# Side-chain replacements in a minibinder against a MaoC family dehydratase

The target was a MaoC family dehydratase from Rhizobium.

Target sequence: MKLLDLYPPGTRLELGSVTFTADDIIRFAEKFDPQPFHVDAEAAKTYVFGALCASGWHTCANWMKSFIGFITREITRLKTEGIAPPKLGPSPGFAELQWLKPVYAGDTITFFMTPIDSRTVKGRHRYILNSALSEGVNQNGETVLRFKSNLIEFFPDEEPMP

Starting minibinder: MTLEEIEERLIEEFRRMVGEDEELERMLRRSVRPIQAYSKAHVELTPEALEELYEFQMDMFMGEQGFARFLRRM

Here is the predicted structure of the unmutated complex.
């Protein structure tokens, strides 16, 4: 079973939702993006965002975590049904990354992926390049994250190198 | 590690998984190089934080092989 067979272009997939707590925002940012407005709620009041907000990379990370949760559940379901699941390869990256609105402590973001295109590409072996519109939407229906995601998929008789 | 070293390490790991492919490597470089420009804040990342962020992103790009490492970094 290939990703295209499971999720035709235009099908908006809901990956999951994450509530960004102040503690999680600070913990992520202290490690990966320690700007004052991401680690210190009092200091954040003096910056343009006006309150403690998540690093844009924290929002991206939660998109990826939601994707992993989604695709893992789907792979498990297919195996239970006796269907060979898609073989997921690496990502050659993303394009048109935009953080359209701040994500504040207390916000709940729902993540989506809408397949756009799937094409066979040459390489060491034949593989599939999948692209999708990826989004994060807050509790008010506002888009906070948008990018084009890409994912390599292998045919059933091909394996990634160790 | 410098940004260039991080980029080359990512390209090498990608090549190991899918082989050499000029178009895919170009796509990957376009994703990695402008990372620092996405914040609305005027404060730049420290070299240490930037290195951690790139290592984090390498795990995101490694597909199914990177899922466990990515989740552990979270």
């Amino acid at each position: 079973m290939k990703l295209l067979d499971l999720y035709p272009p235009g099908t908006r997939l809901e990956l999951g939702s994450v509530t960004f707590t102040a503690d999680d925002i600070i913990r992520f940012a202290e490690k990966f993006d320690p700007q004052p407005f991401h680690v210190d709620a009092e200091a954040a009041k003096t910056y343009v965002f006006g309150a403690l907000c998540a690093s844009g990379w924290h929002t991206c990370a939660n998109w990826m975590k939601s994707f992993i949760g989604f695709i893992t559940r789907e792979i498990t379901r297919l195996k239970t049904e006796g269907i060979a699941p898609p073989k997921l390869g690496p990502s050659p990256g993303f394009a048109e990354l935009q953080w359209l609105k701040p994500v504040y402590a207390g916000d709940t973001i729902t993540f989506f992926m809408t397949p756009i295109d799937s094409r066979t590409v040459k390489g060491r072996h034949r593989y599939i390049l999948n692209s999708a519109l990826s989004e994060g939407v807050n509790q008010n229906g506002e888009t906070v994250l948008r990018f084009k995601s890409n994912l390599i998929e292998f045919f059933p008789d091909e394996e990634p190198m160790p | 590690m410098t940004l260039e070293e991080i980029e080359e390490r990512l390209i090498e790991e990608f090549r190991r998984m899918v082989g050499e492919d000029e178009e895919l490597e170009r796509m990957l470089r376009r994703s990695v190089r402008p990372i620092q420009a996405y914040s609305k804040a005027h404060v730049e990342l420290t070299p240490e934080a930037l290195e951690e962020l790139y290592e984090f992103q390498m795990d995101m790009f490694m597909g199914e092989q990177g899922f466990a490492r990515f989740l552990r970094r979270m």

All structures and effects on binding described here were computed, not measured.

## Round 1: M17Q/D59L

Binder M17, in helix 1, lay against target P90, while D59 in helix 3 had no consistent partner. The variant ranked better and became the current lead. Q17 kept the proline contact, L59 met target M64, and the binder shifted its position. Exchanging a charge for a nonpolar group beside methionine plausibly helped, although neither replacement was tested alone.

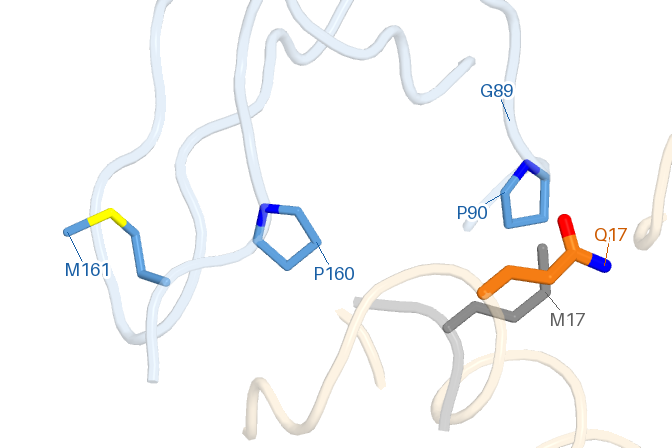
Binder M17Q near target G89, P90 and M161, with the old side chain gray, the new one orange and target residues blue. Dashes in these pictures mark polar contacts in a single prediction; the text counts only contacts that most of the models share.

## Round 2: D21Y/L24V/F56L

In the binder, loop residue D21 hydrogen-bonded to target Y127, L24 touched target P92 and Y127, and F56 met target F28 and F32. Predicted affinity fell sharply. Y21 spread across the target loop around K122 and L56 kept both aromatic partners, but V24 no longer reached Y127. The smaller side chains at 24 and 56 may have filled their spaces less well.

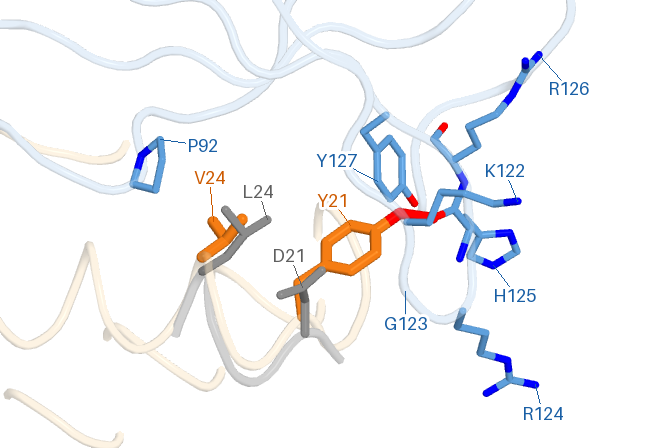
Binder D21Y/L24V with target P92, K122, H125 and Y127.

## Round 3: L28F/M60I

Binder L28, in helix 2, rested on target P92 and shared a backbone hydrogen bond with it; binder M60 touched target C60. The pair was predicted to be harmful. F28 preserved both interactions, whereas I60 left C60 and only grazed target M64, S91 and F94. Branched isoleucine perhaps could not follow the path of flexible methionine.

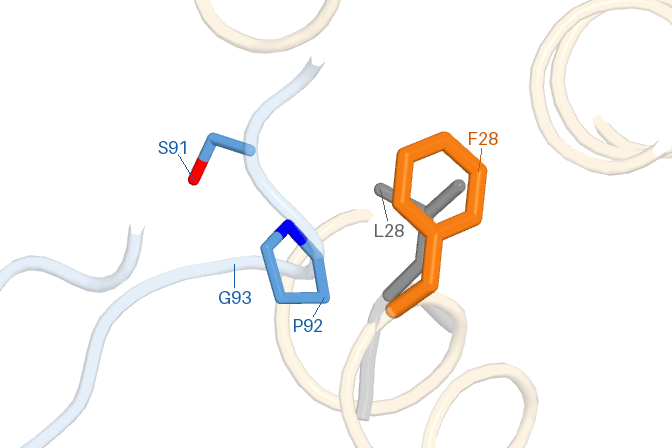
Binder L28F beside target S91, P92 and G93.

## Round 4: V18E/L24V

Binder V18 sat among target P90, Y127 and I152, and binder L24 bridged target P92 and Y127. This design ranked far worse. It could not be placed reliably on the target, so its contacts were unknown. Burying a carboxylate among largely nonpolar groups was a likely cost, though L24V may also have contributed.

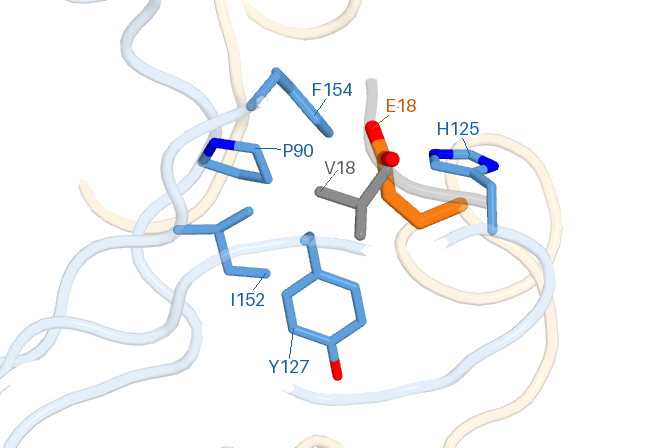
Binder V18E with target P90, Y127, I152 and F154.

## Round 5: L28Y/F67H

Binder L28 adjoined target P92, and binder F67, in the loop after helix 3, leaned on target I68. A large fall in predicted affinity followed. Both new residues kept those partners, although binder F14 lost target I152. The contacts explained little; histidine may simply have been too polar a neighbor for isoleucine.

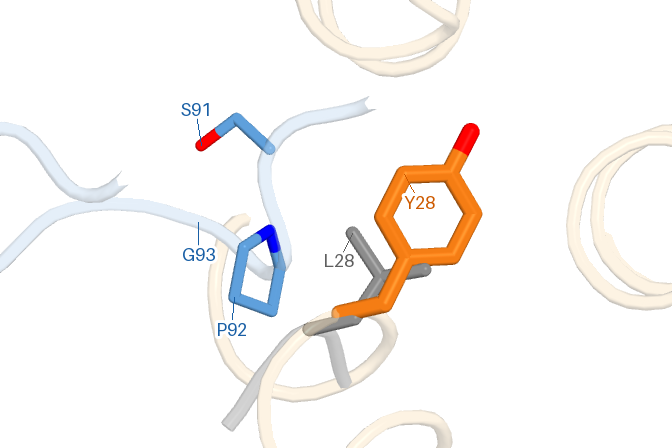
Binder L28Y alongside target S91, P92 and G93.

## Round 6: F61L/E64I

In binder helix 3, F61 covered target G93 and F94 and made a backbone hydrogen bond to target S91, while E64 had no lasting contact. These replacements were predicted to be very harmful. L61 retained the bond but traded G93 and F94 for target P90, and I64 reached target I68 and I71. A flat ring can lie closely over glycine, and its loss probably outweighed the added contacts.

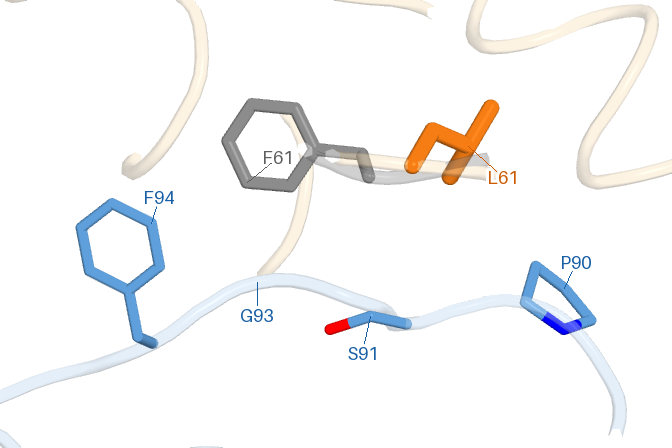
Binder F61L with target P90, S91, G93 and F94.

## Round 7: L28I/S31F/E52W

Binder L28 contacted target P92, S31 hydrogen-bonded to the backbone of target F94, and E52 lay along target K31 and F32. The variant ranked far worse than the current lead, and no dependable model of its complex emerged. Phenylalanine could not supply serine's side-chain hydrogen bond, but any of the replacements might have been responsible.

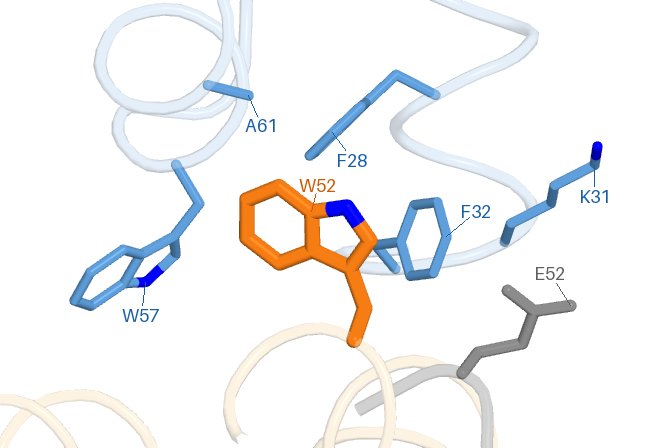
Binder E52W near target F28, K31, F32 and W57.

## Round 8: S31M/V43Y

Binder S31, bonded to the backbone of target F94, was replaced together with V43, a binder loop residue touching target F32. Predicted affinity dropped steeply, and the binding geometry was again uncertain. The recurrence suggested that the serine mattered, without excluding a penalty from the bulky tyrosine.

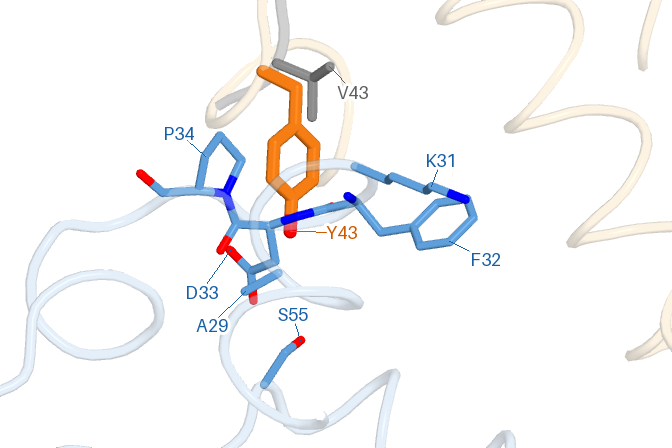
Binder V43Y laid onto the earlier design's pose, near target F32, D33 and P34.

## Round 9: D21N/M62F/F67L

Binder D21 hydrogen-bonded to target Y127, M62 only brushed target P90, and binder F67 met target I68. The combination was predicted to be helpful and was carried forward as the current lead. N21 bonded to the backbone of target K122, F62 settled against P90, and L67 kept I68. The binder backbone at R15, R16 and V18 also gained hydrogen bonds to target R124. Either the ring against proline or the rearranged polar contacts could have supplied the benefit.

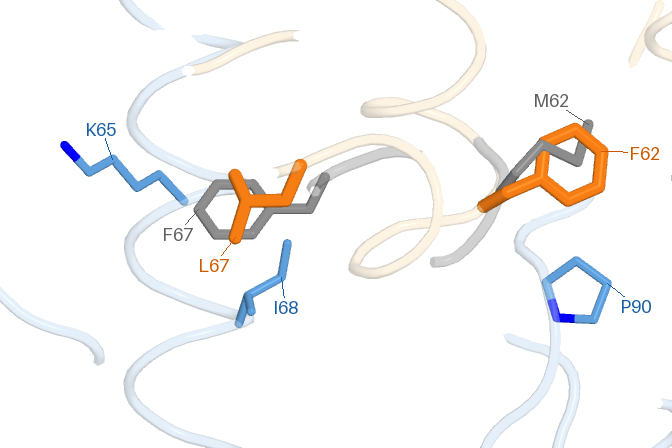
Binder M62F/F67L with target K65, I68 and P90.

## Round 10: Q17V/V18M/S31G

Binder Q17 touched target P90 and M161, V18 rested on target P90 and Y127, and S31 adjoined target G93 and F94. The resulting design ranked much worse. M18 added target I152 but lost the backbone bond to target R124, V17 left P90, and G31 lost the hydrogen bond to F94. Glycine also tends to destabilize helices, so smallness alone may not have sufficed at position 31.

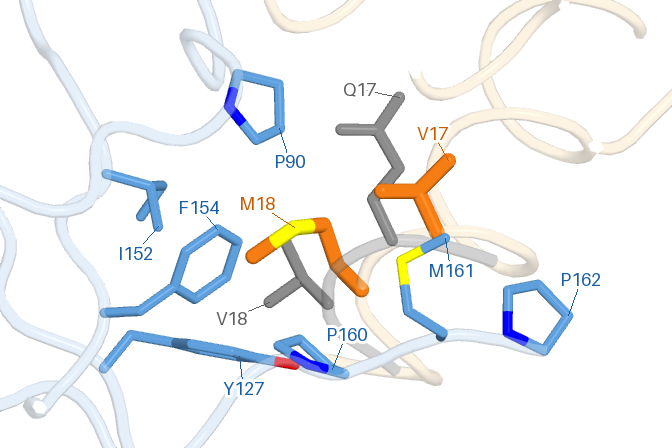
Binder Q17V/V18M among target P90, Y127, I152 and M161.

## Round 11: Y38Q/M60F/L67H

Binder Y38, M60 and L67 lay against target W57, C60 and I68, respectively. Predicted affinity fell. Q38 kept W57 and hydrogen-bonded to target D33, and F60 added target M64 and F94, but H67 had no stable partner. A polar residue at 67 or crowding at 60 may have outweighed those gains.

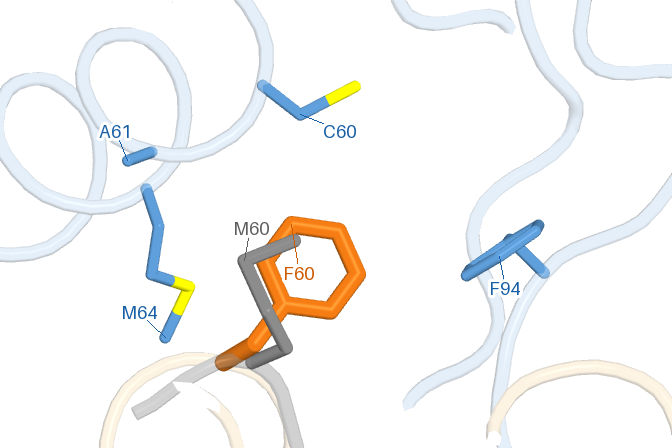
Binder M60F with target C60, A61, M64 and F94.

## Round 12: F14M/Y38Q

Binder F14 spanned target P90, P92 and I152, and binder Y38 touched target W57. The pair was predicted to be harmless but no improvement, so the current lead stayed. M14 held the prolines without I152, while Q38 kept W57 and hydrogen-bonded to target D33 and the backbone of target F32. This made Y38Q a less likely cause of the preceding loss.

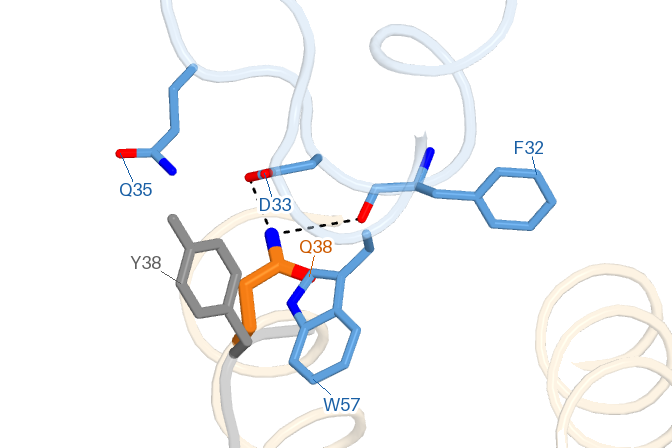
Binder Y38Q near target F32, D33, Q35 and W57.

## Round 13: G19Q/H42N/R73W

Binder G19 skimmed target R124, H42 rested on target Q35, and the backbone of binder R73 bonded to target K31. Together the replacements were predicted to be severely harmful. The modelled complex was too uncertain to explain why. Glycine permits unusual backbone angles, which the loop after binder helix 1 may have needed.

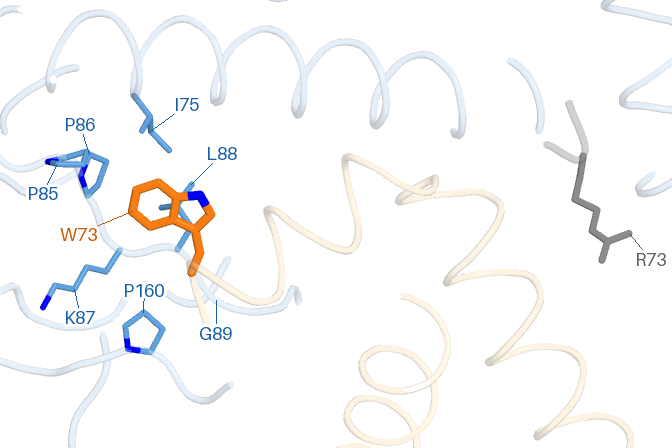
Binder R73W superimposed on the earlier design's pose, with target I75, P86, K87 and L88.

## Round 14: L28Y/H42Y

Along binder helix 2, L28 met target P92 and H42 met target Q35. Predicted affinity was essentially unchanged, and neither replacement was kept. Y28 retained only the backbone bond to P92, while Y42 added target P34 and a hydrogen bond to Q35. Tyrosine at 28 thus seemed tolerable, casting suspicion on F67H in round 5, unless Y42 masked a cost here.

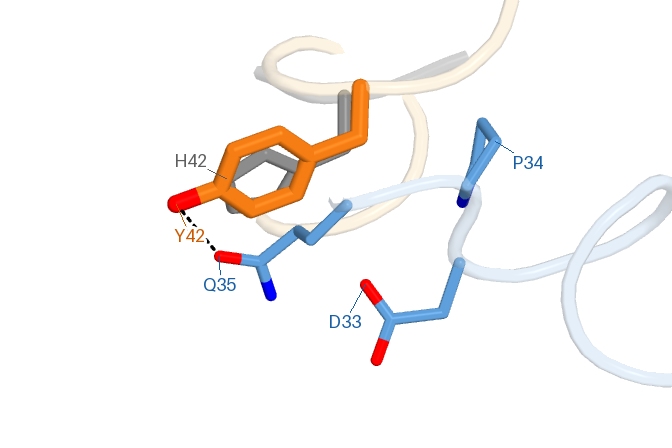
Binder H42Y beside target D33, P34 and Q35.

## Round 15: L59F/E64Y

Binder L59 contacted target M64, whereas binder E64 made only glancing contact with target I68. Predicted affinity rose, and the variant became the current lead. F59 extended across target A61, M64, K65 and I68. Y64 lodged among target M64, F67, L151 and the loop from L88 to S91, hydrogen-bonding to the backbone of G89, P90 and S91. Tyrosine probably suited this site because its ring could be buried while its hydroxyl found partners, although its contribution could not be separated from that of F59.

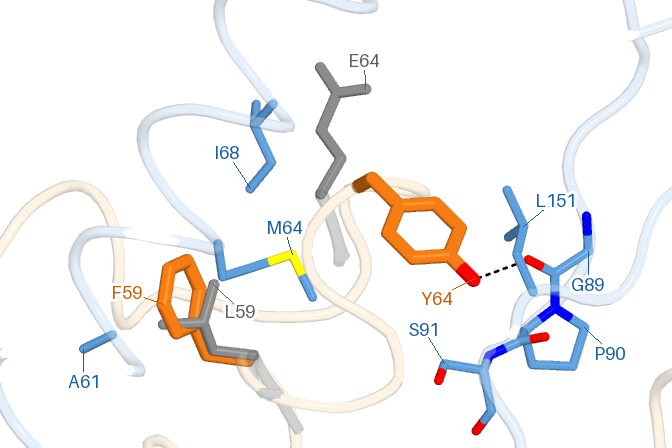
Binder L59F/E64Y with target A61, M64, I68, G89, P90, S91 and L151.

## Round 16: E23T/H42R/F61I

Binder E23 formed a salt bridge with target R119, H42 touched target P34 and Q35, and F61 covered target G93 and F94. The variant ranked worse. R42 made a salt bridge to target D33, but T23 lost R119 and I61 kept only its backbone bond to target S91. The new charge pair apparently did not repay those losses.

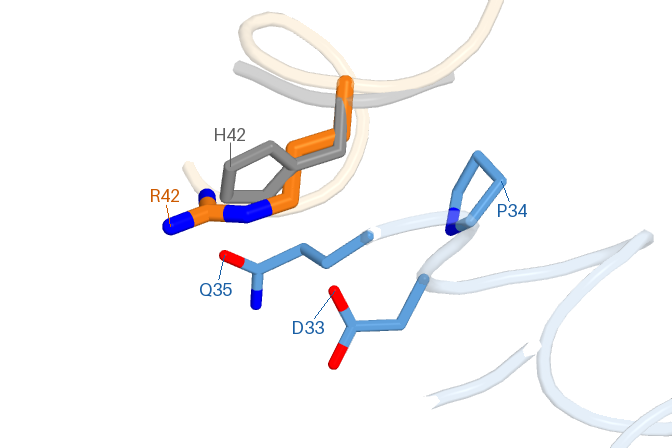
Binder H42R near target D33, P34 and Q35.

## Round 17: P34Q/E52N

Binder P34 lay against target W57, and binder E52 touched target F32 and formed a salt bridge with target K31. The design ranked about level with the current lead, which was retained. Q34 met target F94 instead, and N52 kept only F32. The salt bridge appeared dispensable, or else was offset by new contacts from binder helix 2.

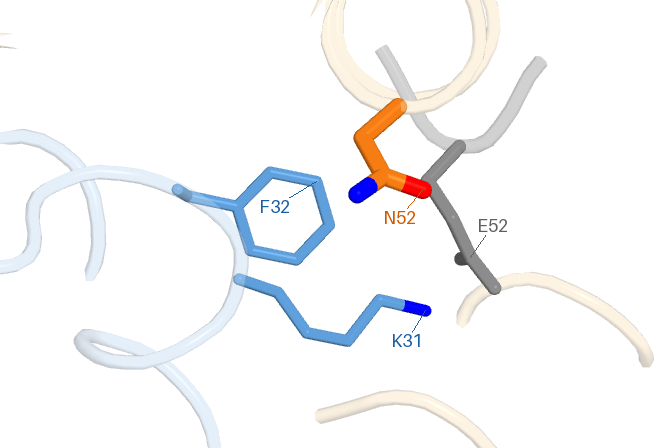
Binder E52N with target K31 and F32.

## Round 18: E23L/F59W/F61V

Binder E23 paired with target R119, F59 lay along the target helix from A61 to I68, and F61 rested over target G93 and F94. The set was predicted to be harmful. W59 kept its partners and added a hydrogen bond to the backbone of A61. However, L23 scarcely reached R119 and V61 lost G93 and F94, which seemed likelier causes.

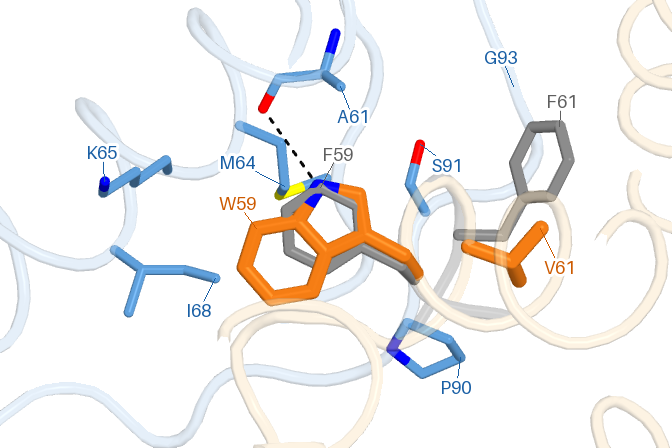
Binder F59W/F61V with target A61, M64, K65, I68, S91 and G93.

## Round 19: E23L/F61Q

Binder E23, the partner of target R119, and binder F61, over target G93 and F94, were replaced with F59 left intact. Predicted affinity declined. L23 made no persistent contact, Q61 only skirted target S91 to G93, and the binder's backbone bonds to target S91 and R124 disappeared. The missing salt bridge, the missing ring or both could have been responsible.

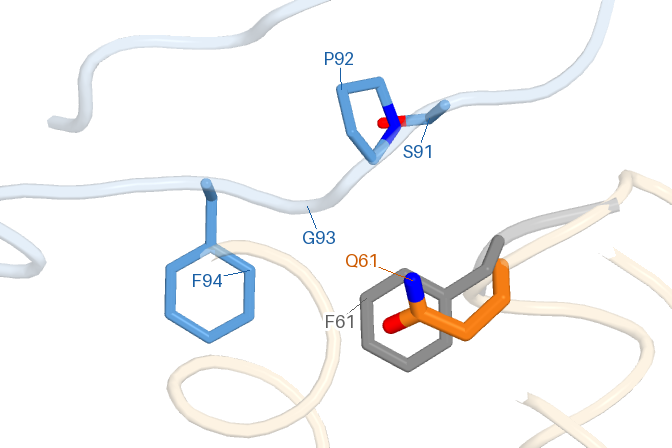
Binder F61Q beside target S91, P92, G93 and F94.

## The final design

The best design overall came from round 15 and ranked far better than the start. It carried M17Q/D21N/D59F/M62F/E64Y/F67L, and its interface was predicted with confidence.

Final sequence: MTLEEIEERLIEEFRRQVGENEELERMLRRSVRPIQAYSKAHVELTPEALEELYEFQMFMFFGYQGLARFLRRM

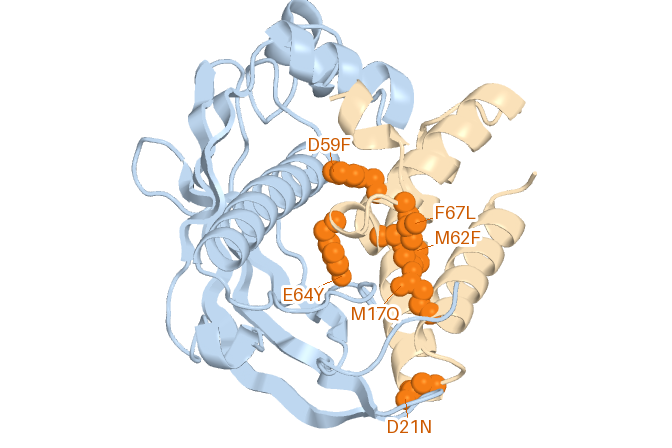
The whole final complex, with the target pale blue, the binder pale orange and side chains that differ from the start as orange spheres.

## What the predictions favored

The modelled interface centered on the target loop from G89 to F94. Binder F14, V18, L24, L28 and F62 surrounded its prolines with nonpolar side chains. The predictions favored serine at binder position 31, bonded to the target backbone, and phenylalanine at 61, lying over target G93. Every variant that altered either ranked worse, though always with other replacements present.

On binder helix 3, the predictions favored aromatic residues over the original acids: phenylalanine at 59 against the target helix around M64, and tyrosine at 64 reaching the loop backbone. Asparagine at binder position 21 accompanied added hydrogen bonding to the target loop around R124. Binder positions 34, 38, 42 and 52 appeared more permissive, and methionine at 14 and tyrosine at 28 were each tolerated in one combination.

The predictions argued, with the caution owed to combined replacements, against a charge at binder position 18, a shorter side chain at 24, branching or a ring at 60, and histidine at 67. Keeping binder E23 opposite target R119 also looked prudent, although its role was never separated from that of F61. Added contacts generally did not rescue variants that gave up their fit to the central target loop.